# A Nanobody Against a Knr4/Smi1-like Domain: Reading an Interface One Mutation at a Time

The target is a Knr4/Smi1-like domain-containing protein from Pseudomonadota, and the sequence shown may be only one domain of it. The binder is a nanobody, a single antibody domain that meets its target mainly through three loops, CDR1, CDR2 and CDR3. Both the structures and the verdicts below are computed, not measured: a structure prediction model built each complex, and its scoring of the interface decided whether a mutation helped. Residues are numbered sequentially along each chain.

Target sequence: MFIPNGKADLQSIINFEHEFHFQIPDDYRKFLQDSNGGACKNSQIKSQELGDLLIDYLFGLDGVDELNLRFWKNELKSEIPQDSLIIGSDSGGGFLLLCLEEGLEGIYYYDHSYLFESSSDTRNTYFIFSTFHELYLELKK

Starting nanobody sequence: QVQLQESGGGLVQPGGSLRLSCAASGTIFNTDFGGWYRQAPGKERELVASIINGDYTRYAESVEGRFTISRDNVKNTLYLQMNSLKPEDTAMYYCRDYVYGSWGQGTQVTVSS

The modelled site on the target joins a greasy patch to a charged rim. L97, Y108, T125 and F127 lie on strands, while P81 and L104 lie on nearby loops. Around them sit the acidic E49, E101, E102 and E105 and the basic R123.

In the starting nanobody, F33 (CDR1) and I52 (CDR2) covered the greasy patch. D55 (CDR2) paired with the target's R123, R58 (CDR2) with E105, and R96 (CDR3) with E101. Y98 and Y100, also in CDR3, made hydrogen bonds to the target's Q82 through their backbones. Each variant below is compared with the parent sequence, meaning the best design up to that point.

## 1. I52A and Y98P

This variant combined I52A in CDR2 with Y98P in CDR3. It was predicted to improve binding and became the new parent sequence. I52 had packed against the target's L104, Y108 and T125, whereas A52 kept only Y108. Y98 had touched P81, E101 and L104; P98 kept E101 and the backbone pairing with Q82. The binder's D32 gained contacts with R123, N124 and T125. Less bulk may suit these two positions, but the mutations were not tested apart.

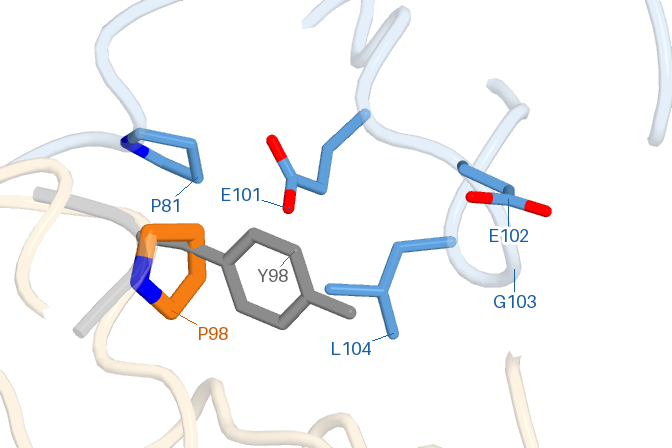
Close-up of Y98P, with the old side chain in gray, the new one in orange and the target's P81, E101, E102, G103 and L104 in blue. Throughout, dashed lines are the polar contacts of just the one model drawn; the text goes by what most predictions agree on, which may be fewer bonds.

## 2. S50K and Y56F

Both mutations fell in CDR2. The variant scored below the parent sequence, which was kept. S50 had bonded to the backbone of the target's G103; K50 instead formed a salt bridge with E101 and bonded to the backbone of E102. F56 still packed on L104, Y108 and F127 but, without tyrosine's hydroxyl, lost a bond to the backbone of E105. The binder's D32 also lost its contacts. Lysine may simply be too large at position 50, though the pair leaves this open.

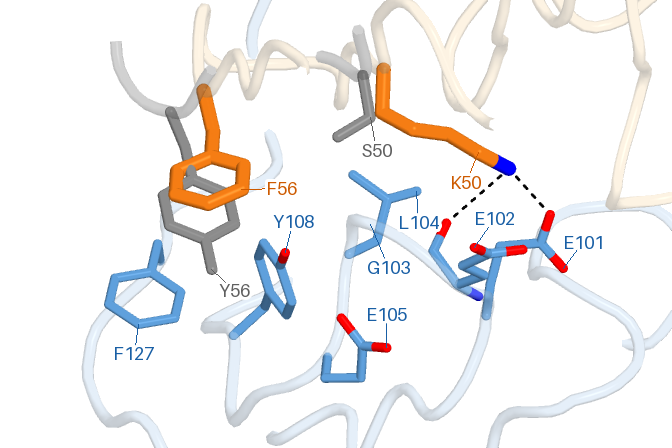
Close-up of S50K and Y56F beside the target's E101, E102, G103, L104, E105, Y108 and F127.

## 3. A52R and D55E

Here A52R was paired with D55E, again in CDR2. Binding was predicted to be greatly impaired, and the parent sequence stayed. Its A52 touched the target's Y108, while D55 formed a salt bridge with R123 despite lying near the like-charged E49. The model could not place the variant reliably, so no new contacts can be read. The long, charged arginine is a plausible culprit where a small side chain had sat, but D55E was not tested alone.

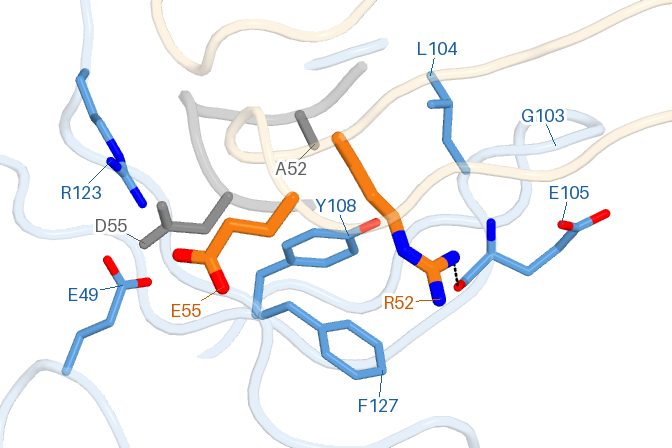
Close-up of A52R and D55E beside the target's E49, G103, L104, E105, Y108, R123 and F127.

## 4. V99P and Y100F

These neighbouring mutations changed the tip of CDR3. The variant scored far below the parent sequence, which was retained. V99 had packed on the target's E79, I80 and P81, and Y100 had held Q82 through its backbone. No dependable pose emerged for the variant. Proline's rigid ring may have disturbed the loop, but nothing here separates its effect from that of F100.

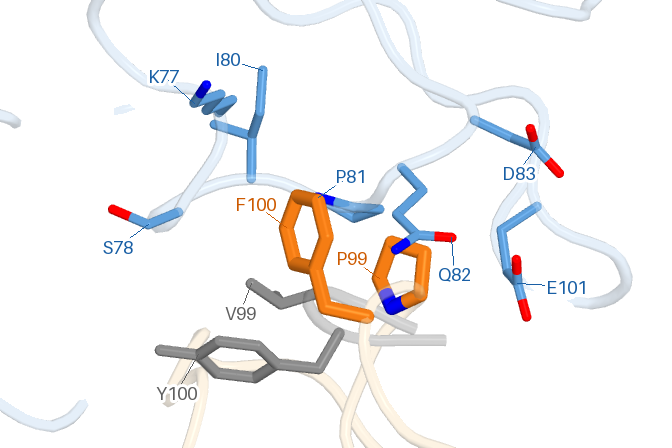
V99P and Y100F laid onto the earlier design's pose, with the target's K77, S78, I80, P81, Q82, D83 and E101.

## 5. D32E and S50T

D32E in CDR1 came with S50T in CDR2. The score was essentially unchanged, and the parent sequence was not replaced. E32 kept its contact with the target's R123 and its bond to the backbone of N124, but lost those to T125. T50 reproduced S50's contacts with G103 and L104. Both replacements preserve the original chemistry, which fits the flat result.

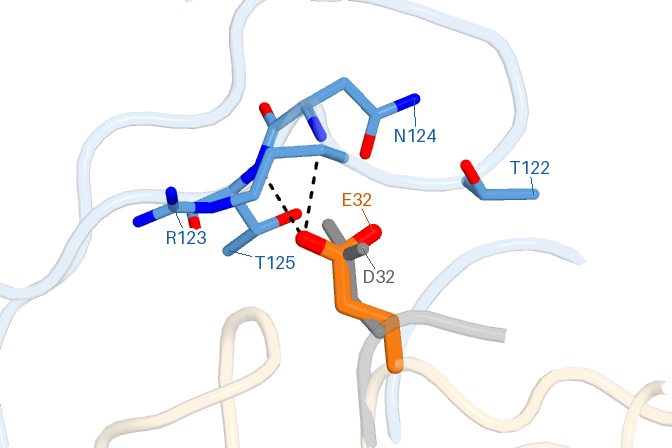
Close-up of D32E beside the target's T122, R123, N124 and T125.

## 6. Y56V and P98V

This variant placed valine at position 56 in CDR2 and at 98 in CDR3. It was predicted to impair binding, so the parent sequence carried on. Y56 had packed on the target's L104, Y108 and F127; V56 reached only F127. V98 kept the Q82 backbone pairing and added contact with P81, while the neighbouring V99 lost E79 and I80. Losing the broad aromatic ring at 56 is a likely contributor, but the blame cannot be divided.

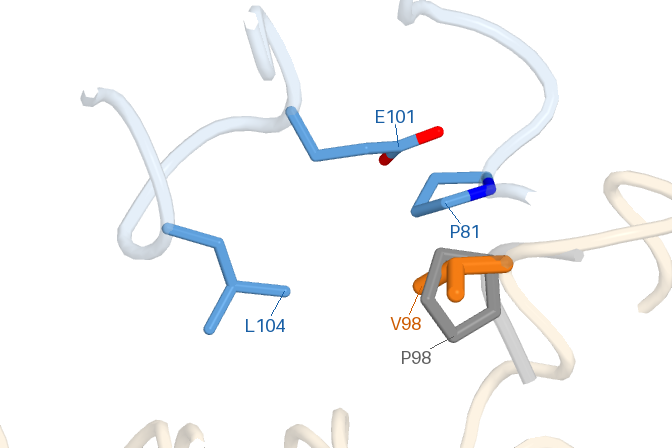
Close-up of P98V beside the target's P81, E101 and L104.

## 7. D32P and Y100I

D32P altered CDR1 and Y100I altered CDR3. The variant scored level with the parent sequence, which remained in place. P32 gave up the polar contacts with the target's R123, N124 and T125 and touched only T122. I100 kept the backbone hydrogen bond to Q82. Because that bond does not come from the side chain, it may tolerate different residues at position 100.

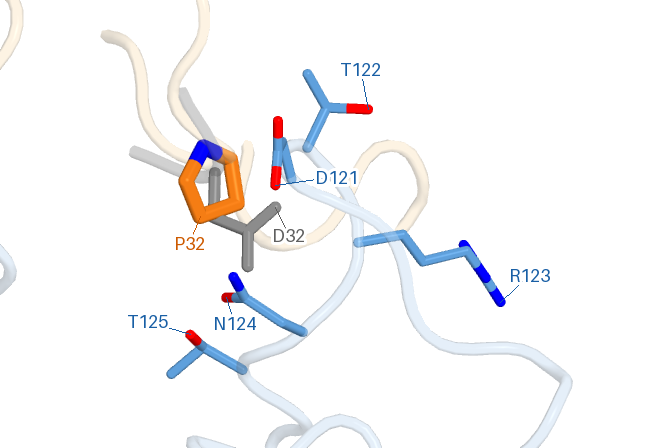
Close-up of D32P beside the target's D121, T122, R123, N124 and T125.

## 8. S50H

S50H was a single mutation in CDR2. It was predicted to impair binding severely, and the parent sequence stood. S50 had bonded to the backbone of the target's G103 and packed on G103 and L104. The histidine variant gave no reliable pose, so its contacts cannot be compared. With no second mutation involved, the result does point to position 50, where histidine's larger ring was probably hard to fit.

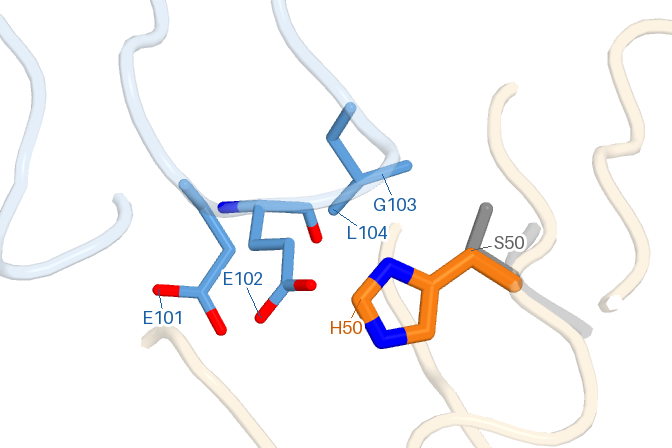
Close-up of S50H beside the target's E101, E102, G103 and L104.

## 9. I28D

I28D, in CDR1, was also made alone. It was predicted to improve binding and became the new parent sequence. Neither I28 nor D28 had a steady contact with the target, and the only recorded change was the loss of the bond from the binder's Y56 to the backbone of E105. The contacts therefore do not explain the gain.

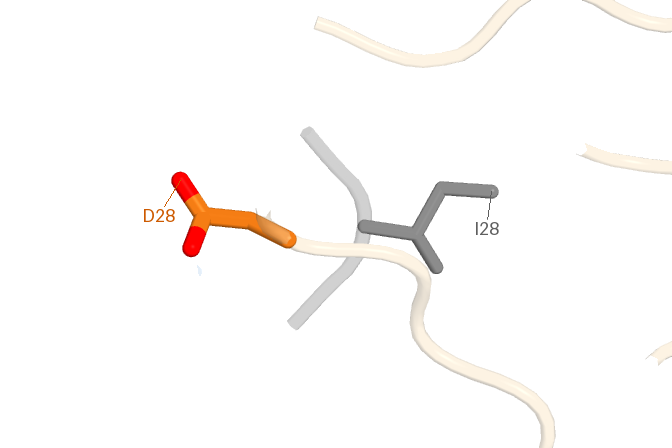
Close-up of I28D, with no target residue close enough to be drawn.

## 10. A52M and N53Y

Two adjacent CDR2 residues were enlarged, through A52M and N53Y. The variant scored far below the parent sequence, which was kept. M52 actually gained contacts with the target's L104 and T125 while keeping Y108. Y53 still touched R123 but lost T125, and the binder's F33 lost L97. The added bulk may have strained the interface elsewhere, but the contact list alone does not account for so large a drop.

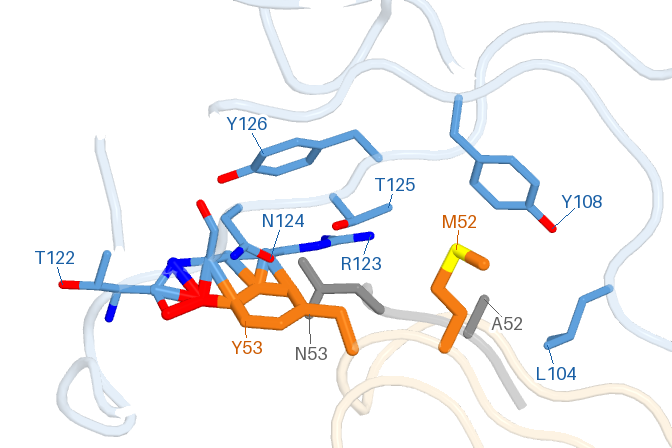
Close-up of A52M and N53Y beside the target's L104, Y108, T122, R123, N124, T125 and Y126.

## 11. G54Y and P98E

G54Y in CDR2 was joined by P98E in CDR3. Binding was predicted to be greatly impaired, leaving the parent sequence in place. G54 had no steady contact with the target, while P98 packed on E101 and paired with Q82 through the backbone. The variant had no trustworthy pose. An acidic side chain beside the target's acidic E101 could well be repelled, although the large tyrosine at 54 may share the blame.

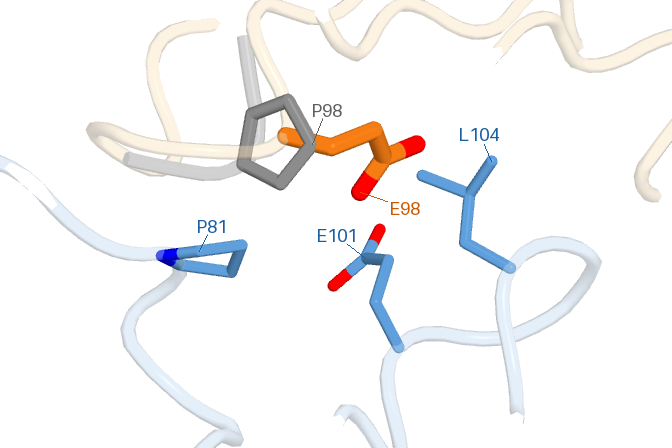
P98E laid onto the earlier design's pose, with the target's P81, E101 and L104.

## 12. N53G and Y100H

This variant joined N53G in CDR2 to Y100H in CDR3. It scored above the parent sequence and replaced it. N53 had packed on the target's R123 and T125 and bonded to both; G53 kept only a hydrogen bond from its own backbone to R123. H100 preserved the backbone bond to Q82. Fewer contacts came with a better score, so the contacts do not explain the gain, nor can it be assigned to either mutation.

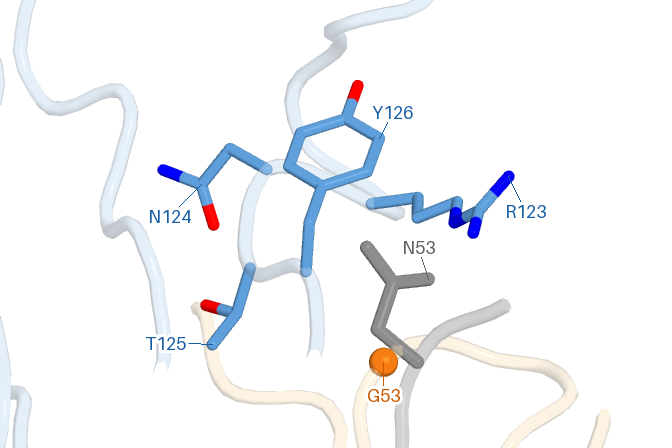
Close-up of N53G beside the target's R123, N124, T125 and Y126.

## 13. P98L and V99T

Both mutations lay in CDR3. The variant was predicted to impair binding, and the parent sequence was retained. L98 added contact with the target's P81 while keeping E101 and the Q82 pairing. T99, however, exchanged V99's contacts with E79, I80 and P81 for S78 alone. The backbone bond from H100 to Q82 and the salt bridge from D55 to R123 also disappeared. Threonine's greater polarity may suit this spot less well than valine, but P98L could have contributed.

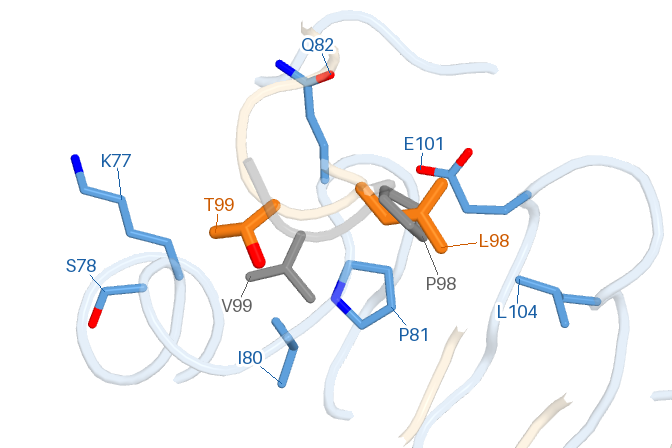
Close-up of P98L and V99T beside the target's K77, S78, I80, P81, Q82, E101 and L104.

## 14. F33V and G34A

F33V and G34A changed neighbouring CDR1 residues. The variant scored below the parent sequence, which was not replaced. F33 had packed on the target's P81, L97, L104, Y108 and T125, whereas V33 touched only T125. G34's slight contact with L104 vanished. The smaller side chain at 33 probably left much of the greasy patch uncovered, though G34A may have added to the loss.

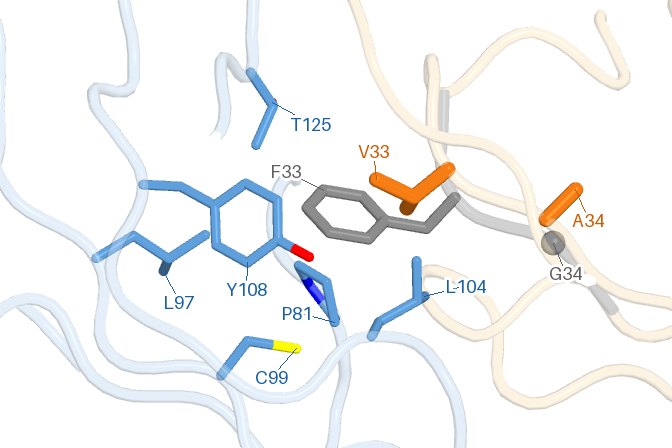
Close-up of F33V and G34A beside the target's P81, L97, C99, L104, Y108 and T125.

## 15. N30S and D55R

N30S in CDR1 accompanied D55R in CDR2. The score barely moved, and the parent sequence was kept. N30 had only a slight contact with the target's E79, which S30 lost. At position 55 the charge was reversed: D55 had paired with R123, while R55 paired with E49. With opposite charges both within reach, the site may accept either sign here.

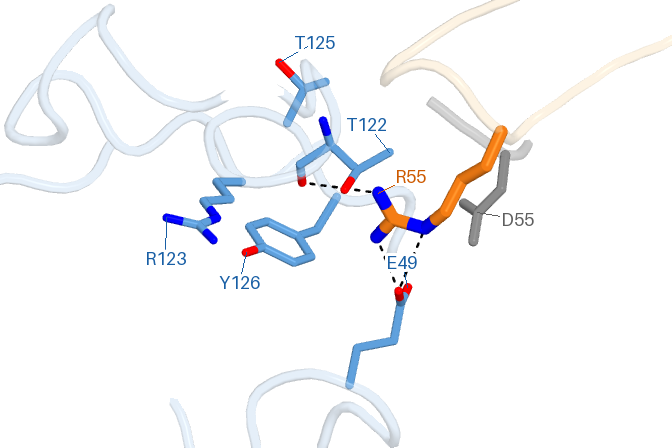
Close-up of D55R beside the target's E49, T122, R123, T125 and Y126.

## 16. F33L

F33L was tested alone in CDR1. It was predicted to impair binding, so the parent sequence remained. L33 still packed on the target's P81, L104 and T125 but lost L97 and Y108. D55's salt bridge with R123 was lost too. Leucine is greasy but not aromatic, so phenylalanine's flat ring probably covers this patch better.

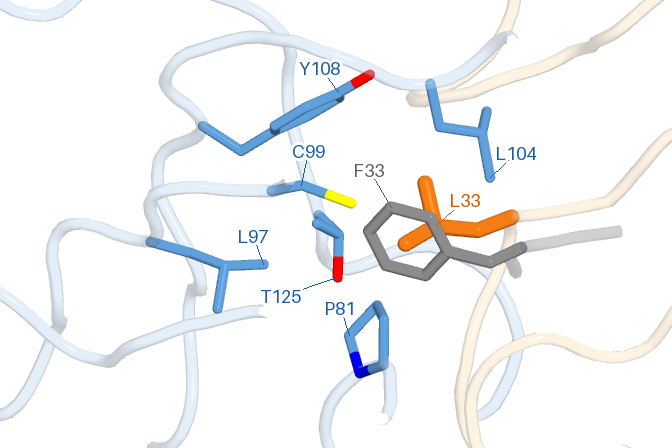
Close-up of F33L beside the target's P81, L97, C99, L104, Y108 and T125.

## 17. D32Q and R58Y

D32Q in CDR1 was combined with R58Y in CDR2. The variant scored about the same as the parent sequence, which stayed. Q32 packed on the target's T122 and R123 and bonded to N124, where D32 had made only slight contacts. Y58 kept G103 but lost R58's salt bridge with E105. The new polar contacts may have offset the lost charge pair.

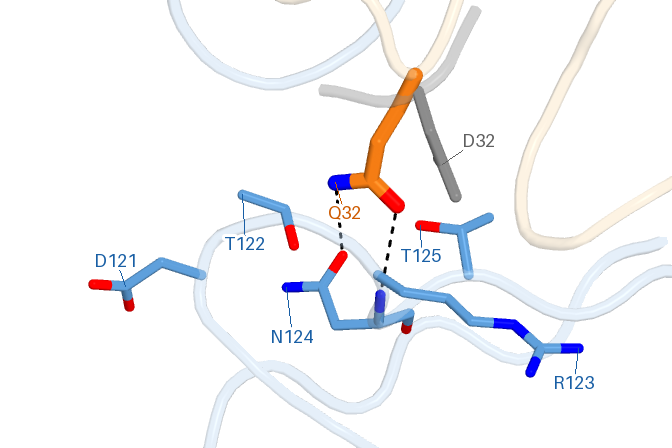
Close-up of D32Q beside the target's D121, T122, R123, N124 and T125.

## 18. F33N and H100F

F33N in CDR1 was paired with H100F in CDR3. The variant scored far below the parent sequence, which was kept. N33 bonded to the backbone of the target's T125 and touched Y108, but lost P81, L97 and L104. F100 lost the backbone bond to Q82, and the whole pose shifted. A polar side chain is a poor match for a greasy patch, although H100F may also have done harm.

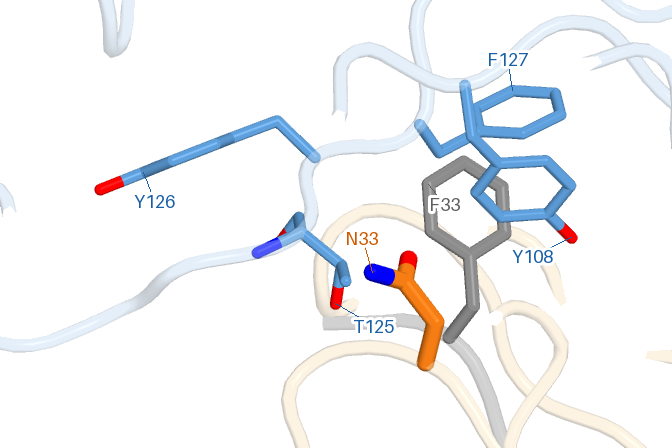
Close-up of F33N, with the old binder laid onto the new pose, beside the target's Y108, T125, Y126 and F127.

## The Best Design

The best design carried I28D, I52A, N53G, Y98P and Y100H, and it was predicted to bind far better than the starting nanobody.

Final nanobody sequence: QVQLQESGGGLVQPGGSLRLSCAASGTDFNTDFGGWYRQAPGKERELVASIAGGDYTRYAESVEGRFTISRDNVKNTLYLQMNSLKPEDTAMYYCRDPVHGSWGQGTQVTVSS

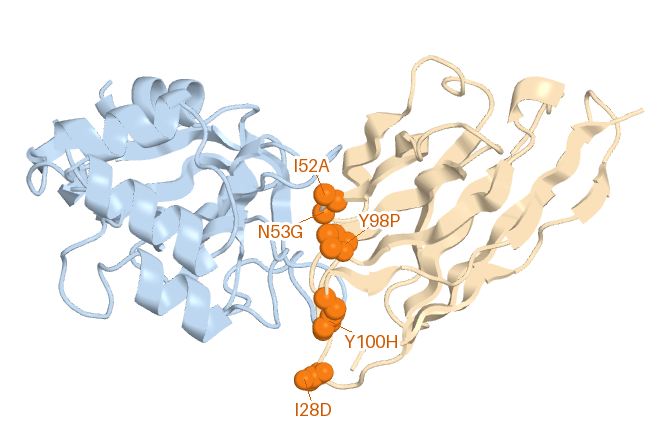
The whole final complex, with the target in pale blue, the binder in pale orange and the side chains that differ from the start as orange spheres.

## What This Target Wants from a Binder

The predictions favor an aromatic anchor at binder position 33, over the target's P81, L97, L104, Y108 and T125. Leucine alone lowered the score, and valine and asparagine did so in pairs.

Position 50, beside the target's G103, favors a small polar side chain. Threonine was tolerated in a pair, lysine appeared in a weaker pair, and histidine alone was very damaging. Position 52 seems to favor alanine, since arginine and methionine each appeared in a poor pair. Tyrosine at 56 looks worth keeping, though its replacements were never isolated.

In CDR3, proline at 98 and valine at 99 belong to the best design, and every pair that replaced either one scored lower. An acidic residue at 98, near the target's E101, looks especially risky. At 100, isoleucine and histidine both kept the backbone bond to Q82, while phenylalanine appeared only in very poor pairs.

Charge is more negotiable. Position 55 accepted aspartate or arginine, position 58 tolerated losing its arginine, and position 32 accepted several residues, all judged from pairs. Glycine at 53 came with a gain shared with Y100H. Aspartate at 28 helped on its own, for reasons the contacts do not show.